Q: The target is a 2'-5' RNA ligase family protein from Devosia sp., and the binder is a nanobody.

Target sequence: MRYDPRQLCMFDAPSGQPMPSREKARRRPNKFFFAIRPPAGEATAISRLAATVASQHDGAPLNADNLHVSLNGVGAYATVPPDIVDRAITAAAAVDFAPFEVVVDRFLTWDNGPKRATVLRCSAGEAELKALYSVICTALMQSGIPAEEAPGTPHMTLFYSIAVLPEQHLTKPFAWRVDRFCMIHSIHGTGRHKLRGEWLLRGTRAVDNDQPSPTRLLF

Starting nanobody: QVQLVESGGGPVEAGGSLRLSCAASGRTSDIAAMAWFRQAPGKEREFLSVLIMELENPSIADSVKGRFTMSRDPAKITVYLQMNGLKPEDTAVYYCAAISNPGGRNYKRPEEWDDWGQGTQVTVSS

Predicted structure:
């Protein structure tokens, strides 16, 4: 099972993020990025949908453990740099963002290049995902990690193939409360995600200039 | 286990229309997709259409596109095949099929489907 056939599609391609060459991915196989994941029940159900559709198009669906909506990239490296990873963890711990709901119900193929991802998008929660992206981007830059400022379109990749499937809605949407985000370590060619950290989103509080920021939790 | 019952077949004149129904019962919550096939005398079963239960839009075989449409009853596990502009070569037994455990299978192949109805005869006279 591969997460991404080339590991180079971790960024939102429809919004103009160029895909790195496969040669670069082999030379820098250690990729770190932030994401949200569906809860286990939704992940199982989404994985089953992906398998059902992929079977018609010679696609390899992502399994439940690898399903995610990508947020910010940290980088791709030949050797894992401990200082950059530690700074990314520090940046994530500084994020102040309230939990929100997503409704994942739009099915389409992203026909924006030679590689085609069939994905799910949200009818609710897309603005919140973009806002969370922006907060994480600011935190990364404040920790000295260069960060792409323009978020792409949030999506969950089901599989890759040559097929272009028509856009439609799911008959029964998937919906859940996003109450955390994580950092994933992906190693090119292994098809597996390693969880490097997870942070809870806590509720918004009334801002008083004398009040400290809400506490963030780590593993 | 899923039980499927087709209905709506019968004789029809060329150019006419029929609407076939397939009602599913049993473990219907486990159904991932439903399909229509047909089998003319002396021929293999031919894929006509598939509806993936989580998606709105069916897929229709090129050979009948524009004449046949597939749909569902939103309130129950029943699928339909609307057949318009019928021709004598459409004469066949029409089958409904269901699959509960998809796993990288080709839906156009009859052997990939778990459950089948007994079929309903459609006979188109010239």
């Amino acid at each position: 099972m591969r997460y991404d056939p080339r590991q180079l599609c971790m960024f939102d391609a429809p919004s103009g993020q160029p895909m790195p060459s496969r040669e670069k991915a082999r030379r820098r196989p250690n990729k770190f990025f932030f994401a949200i994941r569906p809860p286990a029940g939704e992940a199982t159900a989404i994985s089953r949908l992906a398998a059902t559709v992929a079977s018609q198009h010679d696609g390899a669906p992502l399994n439940a453990d690898n399903l995610h909506v990508s947020l910010n990239g940290v980088g791709a490296y030949a050797t894992v740099p401990p200082d950059i990873v530690d700074r990314a963890i520090t940046a994530a711990a500084a994020v102040d963002f309230a939990p929100f709901e997503v409704v994942v119900d739009r099915f389409l193929t992203w026909d924006n290049g030679p590689k085609r991802a069939t994905v799910l998008r949200c009818s609710a929660g897309e603005a919140e995902l973009k806002a969370l992206y922006s907060v994480i981007c600011t935190a990364l830059m404040q920790s000295g990690i260069p960060a792409e400022e323009a978020p792409g379109t949030p999506h969950m990749t089901l599989f890759y193939s040559i097929a272009v499937l028509p856009e439609q809605h799911l008959t029964k949407p998937f919906a859940w409360r996003v109450d955390r985000f994580c950092m994933i370590h992906s190693i090119h060619g292994t098809g597996r995600h390693k969880l490097r950290g997870e942070w809870l989103l806590r509720g918004t509080r009334a801002v008083d200039n004398d009040q400290p920021s809400p506490t963030r939790l780590l593993f | 286990q899923v039980q499927l019952v087709e209905s709506g077949g019968g004789p029809v004149e060329a150019g006419g229309s029929l609407r076939l129904s397939c009602a599913a019962s049993g473990r219907t919550s486990d159904i991932a997709a439903m399909a229509w096939f047909r089998q003319a005398p002396g021929k293999e079963r031919e894929f006509l259409s598939v509806l993936i239960m989580e998606l709105e839009n069916p897929s229709i075989a090129d050979s009948v596109k524009g004449r046949f449409t597939m749909s569902r009853d939103p309130a129950k596990i029943t699928v339909y095949l609307q057949m318009n502009g019928l021709k004598p070569e459409d004469t066949a037994v029409y089958y409904c099929a269901a699959i509960s455990n998809p796993g990288g299978r080709n839906y156009k192949r009859p052997e990939e489907w778990d459950d089948w109805g007994q079929g309903t005869q459609v006979t188109v006279s010239s």

Where do they meet?

A: The site spans a target helix from Arg48 to Gln56, a loop from Pro166 to Lys172, and the strand residues Phe107 and Phe174. Numbering is sequential along each chain, not by an antibody scheme. All structures and binding effects here are computed predictions, not measurements.

Q: What does the nanobody swap Glu54Lys, in CDR2, do?

A: It is predicted to diminish binding. Glu54 rests against target Leu49 and forms a backbone-to-backbone hydrogen bond with target Thr171. The lysine variant cannot be placed reliably, so charge reversal is only a possible cause. The starting design remains the current lead.

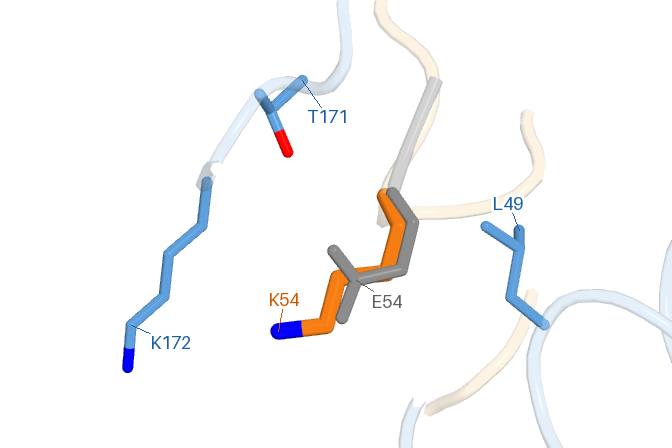
Glu54Lys overlaid on the earlier pose, with the old side chain gray, the new one orange, and target Leu49, Thr171 and Lys172 blue. Each close-up shows one of several predicted models, with close polar atoms joined by dashes; the description keeps to bonds found in a majority of the models.

Q: And Glu56Phe, in the same loop?

A: Predicted binding is about unchanged, so the swap is not kept. The backbone hydrogen bond to target Gln168 survives. The new ring meets target Thr171 and binder Tyr107 gains target Ser55, but binder Leu55 leaves target Leu49, perhaps offsetting those gains.

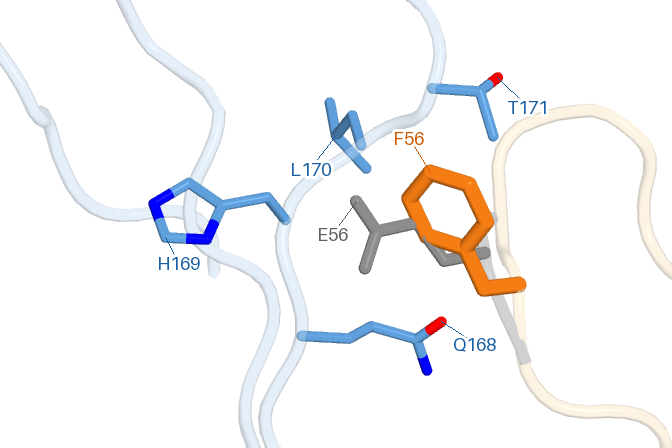
Glu56Phe beside target Gln168, His169, Leu170 and Thr171.

Q: What about Ala32Phe + Met53Leu + Glu54Lys + Glu56Ser?

A: Together they are predicted to diminish binding and are dropped. Beforehand, CDR1's Ala32 grazes target Arg48 and Thr52, while the CDR2 residues hold the target loop through their backbones. No trustworthy arrangement emerges afterward. Glu54Lys is a suspect, given its result alone, but the others may contribute.

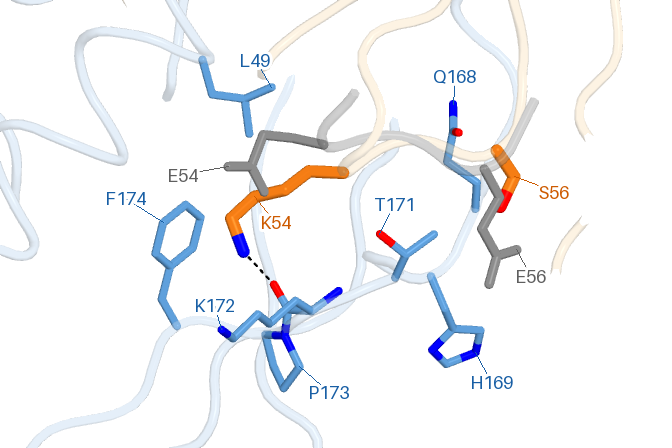
Glu54Lys + Glu56Ser near target Leu49, Gln168, Thr171 and Lys172.

Q: How does Gly103Tyr, in CDR3, fare?

A: This step is predicted to boost binding and becomes the current lead. Glycine has no lasting contact, whereas tyrosine lies against target Ser47, Arg48 and Ala51 and hydrogen-bonds to the Arg48 backbone. A broad ring with a polar tip seems to suit this stretch of helix.

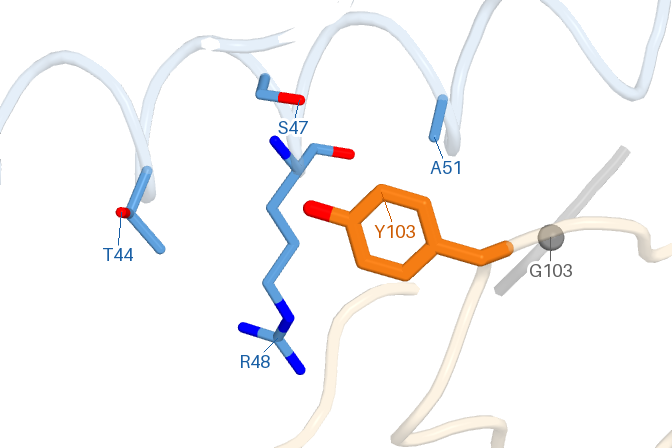
Gly103Tyr with target Thr44, Ser47, Arg48 and Ala51.

Q: What happens with Tyr103Met?

A: Methionine is predicted to diminish binding, so tyrosine stays. It only brushes target Ala51, giving up the hydrogen bond and the packing against target Ser47 and Arg48. A flexible chain apparently cannot replace the ring and hydroxyl.

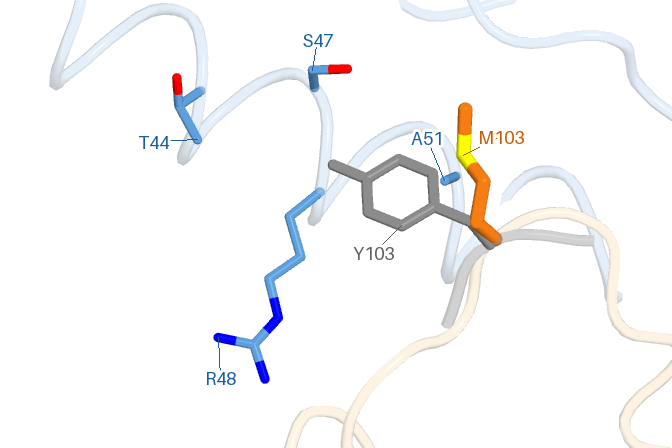
Tyr103Met with target Ser47, Arg48 and Ala51.

Q: And Ala33Tyr + Leu55Phe + Ser59Asn + Tyr107Trp, across the three CDRs?

A: That set is predicted to diminish binding sharply and is discarded. In the current lead, Ala33 skims target Thr52, Leu55 nestles against target Leu49, Phe107 and Gln168, Ser59 hydrogen-bonds to target Gln56, and Tyr107 covers target Thr52 and Gln56. The variant has no dependable placement. Every swap adds bulk, so crowding is plausible, but none can be singled out.

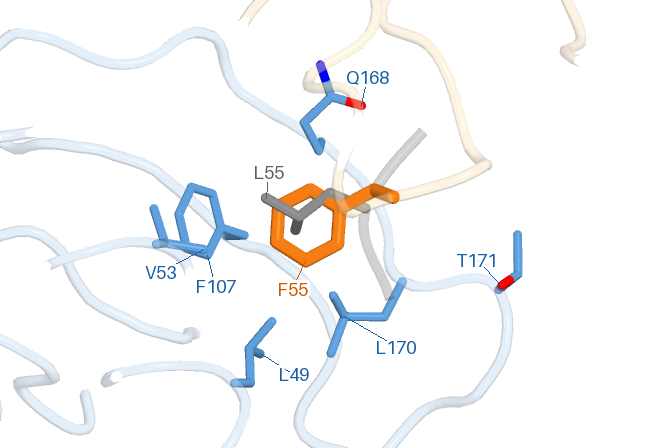
Leu55Phe among target Leu49, Val53, Phe107 and Gln168.

Q: What does Ile52Asp do in CDR2?

A: It is predicted to diminish binding greatly, and isoleucine is retained. Ile52 presses against target Thr52 and Val53, while the aspartate variant's position is uncertain. Burying a charge against that largely nonpolar patch would probably be costly.

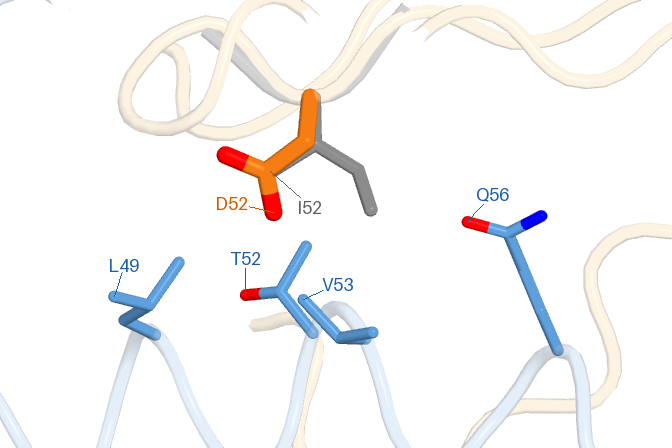
Ile52Asp overlaid on the earlier pose, with target Leu49, Thr52, Val53 and Gln56.

Q: How about Tyr107Phe, in the nanobody's CDR3?

A: Removing the hydroxyl is predicted to boost binding, and the swap joins the current lead. The ring keeps target Thr52 and Gln56, and the residue adds packing and a backbone-to-backbone hydrogen bond with target Ser55. Binder Pro102's backbone also bonds to that serine, suggesting that CDR3 settles more snugly on the helix.

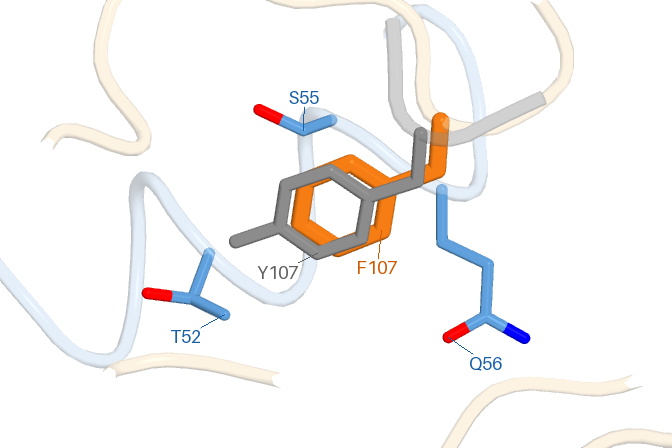
Binder Tyr107Phe with target Thr52, Ser55 and Gln56.

Q: What comes of Ala32Val + Glu54Gln + Glu56Val + Arg105Lys?

A: The combination is predicted to boost binding, and all four carry forward. Val32 sits against target Thr52, which alanine only grazes. Gln54 keeps the backbone pairing with target Thr171 and trades packing on target Leu49 for a hydrogen bond to the backbone of target Lys172. Val56 and Lys105 preserve backbone bonds to target Gln168 and Ser55, respectively. No single swap can take the credit.

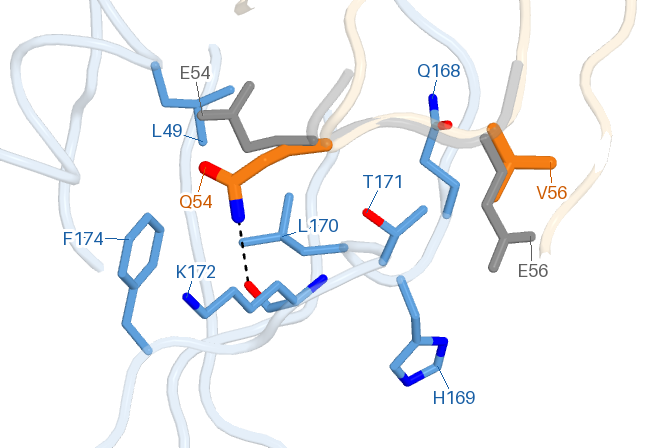
Glu54Gln + Glu56Val near target Leu49, Gln168, Thr171 and Lys172.

Q: And Tyr103Leu?

A: Leucine is predicted to diminish binding markedly, so the current lead stands. It still touches target Ala51 but lacks tyrosine's hydrogen bonds to target Ser47 and Arg48. Binder Asp30 and Pro102 also lose contacts with that arginine. As with methionine, hydrophobicity alone appears insufficient.

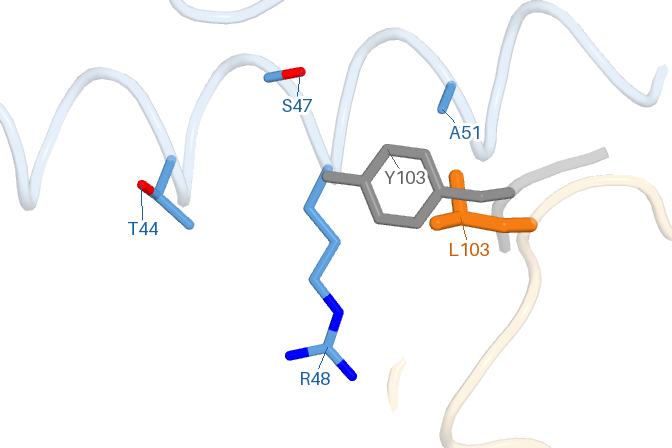
Tyr103Leu beside target Ser47, Arg48 and Ala51.

Q: What is the effect of Ser100Pro, in CDR3?

A: This step is predicted to diminish binding strongly and is set aside. Serine's backbone hydrogen-bonds to target Arg48, whereas proline makes no persistent contact. Binder Asn57 also lets go of target Gln168, although binder Gln54 gains contacts. Proline's rigid ring may reshape CDR3 and shift the whole nanobody.

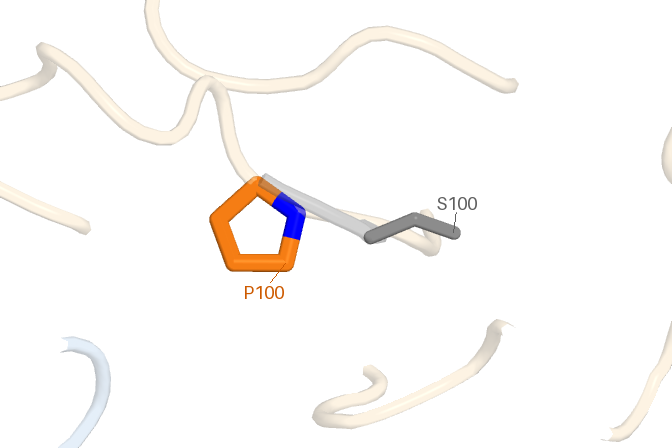
Ser100Pro, with the old binder overlaid on the new pose and no target residue near enough to draw.

Q: What about Ile52Leu?

A: Binding is predicted to diminish steeply, so Ile52 stays. Its fit against target Thr52 and Val53 gives way to a complex that cannot be modelled with confidence. Since both leucine and aspartate fare badly, the position probably needs isoleucine's beta-branched shape as well as its nonpolar character.

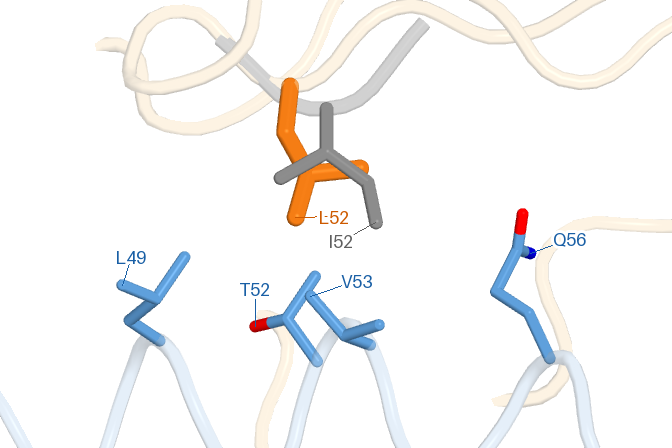
Ile52Leu with target Leu49, Thr52, Val53 and Gln56.

Q: How does Gly104Ala, in CDR3, turn out?

A: Alanine is predicted to boost binding and enters the current lead. Where glycine has no stable contact, its backbone hydrogen-bonds to target Gln56. Binder Pro102 and Phe107 gain backbone bonds to target Thr52 and Gln56, respectively, though binder Tyr103 releases target Arg48 and binder Val50 leaves target Gln56. The methyl group may steady a loop shape that fits the helix.

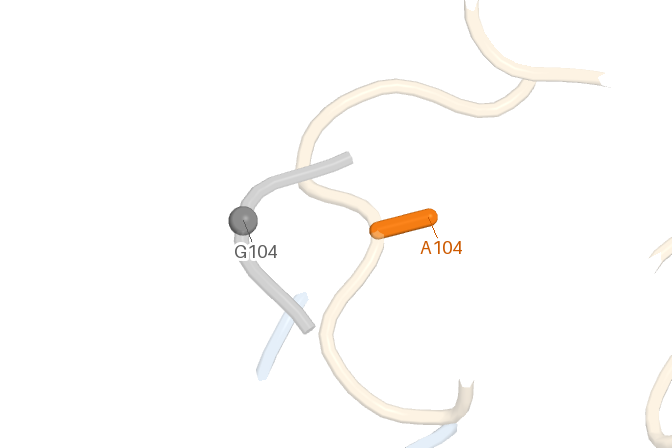
Gly104Ala, with the old binder superimposed on the new pose and no target residue within drawing range.

Q: And Ala104Tyr?

A: That swap is predicted to diminish binding substantially, so alanine remains. Tyrosine finds no steady partner, and the backbone bonds gained with alanine disappear. Binder Tyr103 and Lys105 regain some contacts, evidently too little to compensate. The large ring may force a different loop shape.

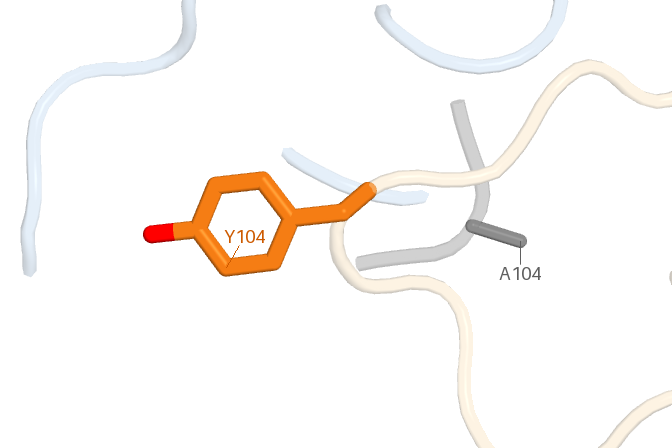
Ala104Tyr, with the old binder overlaid on the new pose and no target residue close enough to show.

Q: What does Leu55Thr do in CDR2?

A: It is predicted to diminish binding considerably and is not adopted. Leucine touches target Phe107 and Gln168, while threonine reaches only the phenylalanine. Binder Ile52 loses target Val53, and binder Val56 shifts its backbone bond from target Gln168 to His169. The shorter, more polar side chain probably fills this spot poorly, letting CDR2 slip.

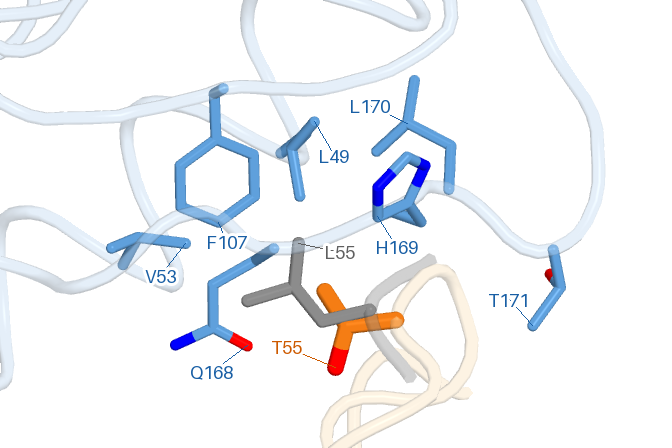
Leu55Thr among target Val53, Phe107, Gln168 and His169.

Q: Which design is best overall?

A: The one carrying Ala32Val + Glu54Gln + Glu56Val + Gly103Tyr + Gly104Ala + Arg105Lys + Tyr107Phe. These swaps are predicted to boost binding greatly over the start, with a confidently modelled interface.

Final nanobody: QVQLVESGGGPVEAGGSLRLSCAASGRTSDIVAMAWFRQAPGKEREFLSVLIMQLVNPSIADSVKGRFTMSRDPAKITVYLQMNGLKPEDTAVYYCAAISNPYAKNFKRPEEWDDWGQGTQVTVSS

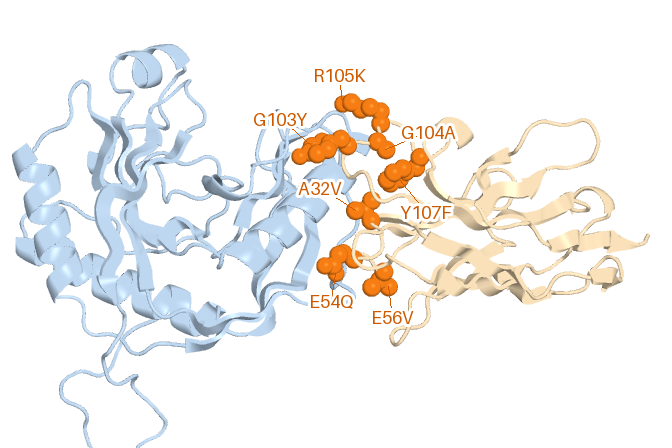
The whole final complex, with the target pale blue, the binder pale orange, and side chains that differ from the start as orange spheres.

Q: So what does this target want from a binder?

A: Along the target helix, the predictions favor a binder with isoleucine at 52, tyrosine's ring and hydroxyl at 103, a small alanine at 104, and phenylalanine's plain ring at 107. Backbone hydrogen bonds from binder positions 30, 100, 102, 104 and 107 support that packing.

At the target loop, they favor backbone bonding from binder positions 53, 54, 56 and 57, with nonpolar Leu55 reaching target Phe107. Binder position 56 appears tolerant of different side chains, while Val32, Gln54, Val56 and Lys105 are supported only as a group.

The predictions argue against giving the binder lysine at 54, threonine at 55, proline at 100, methionine or leucine at 103, or a bulky tyrosine at 104. At 52, they disfavor both charged aspartate and a change as mild as leucine.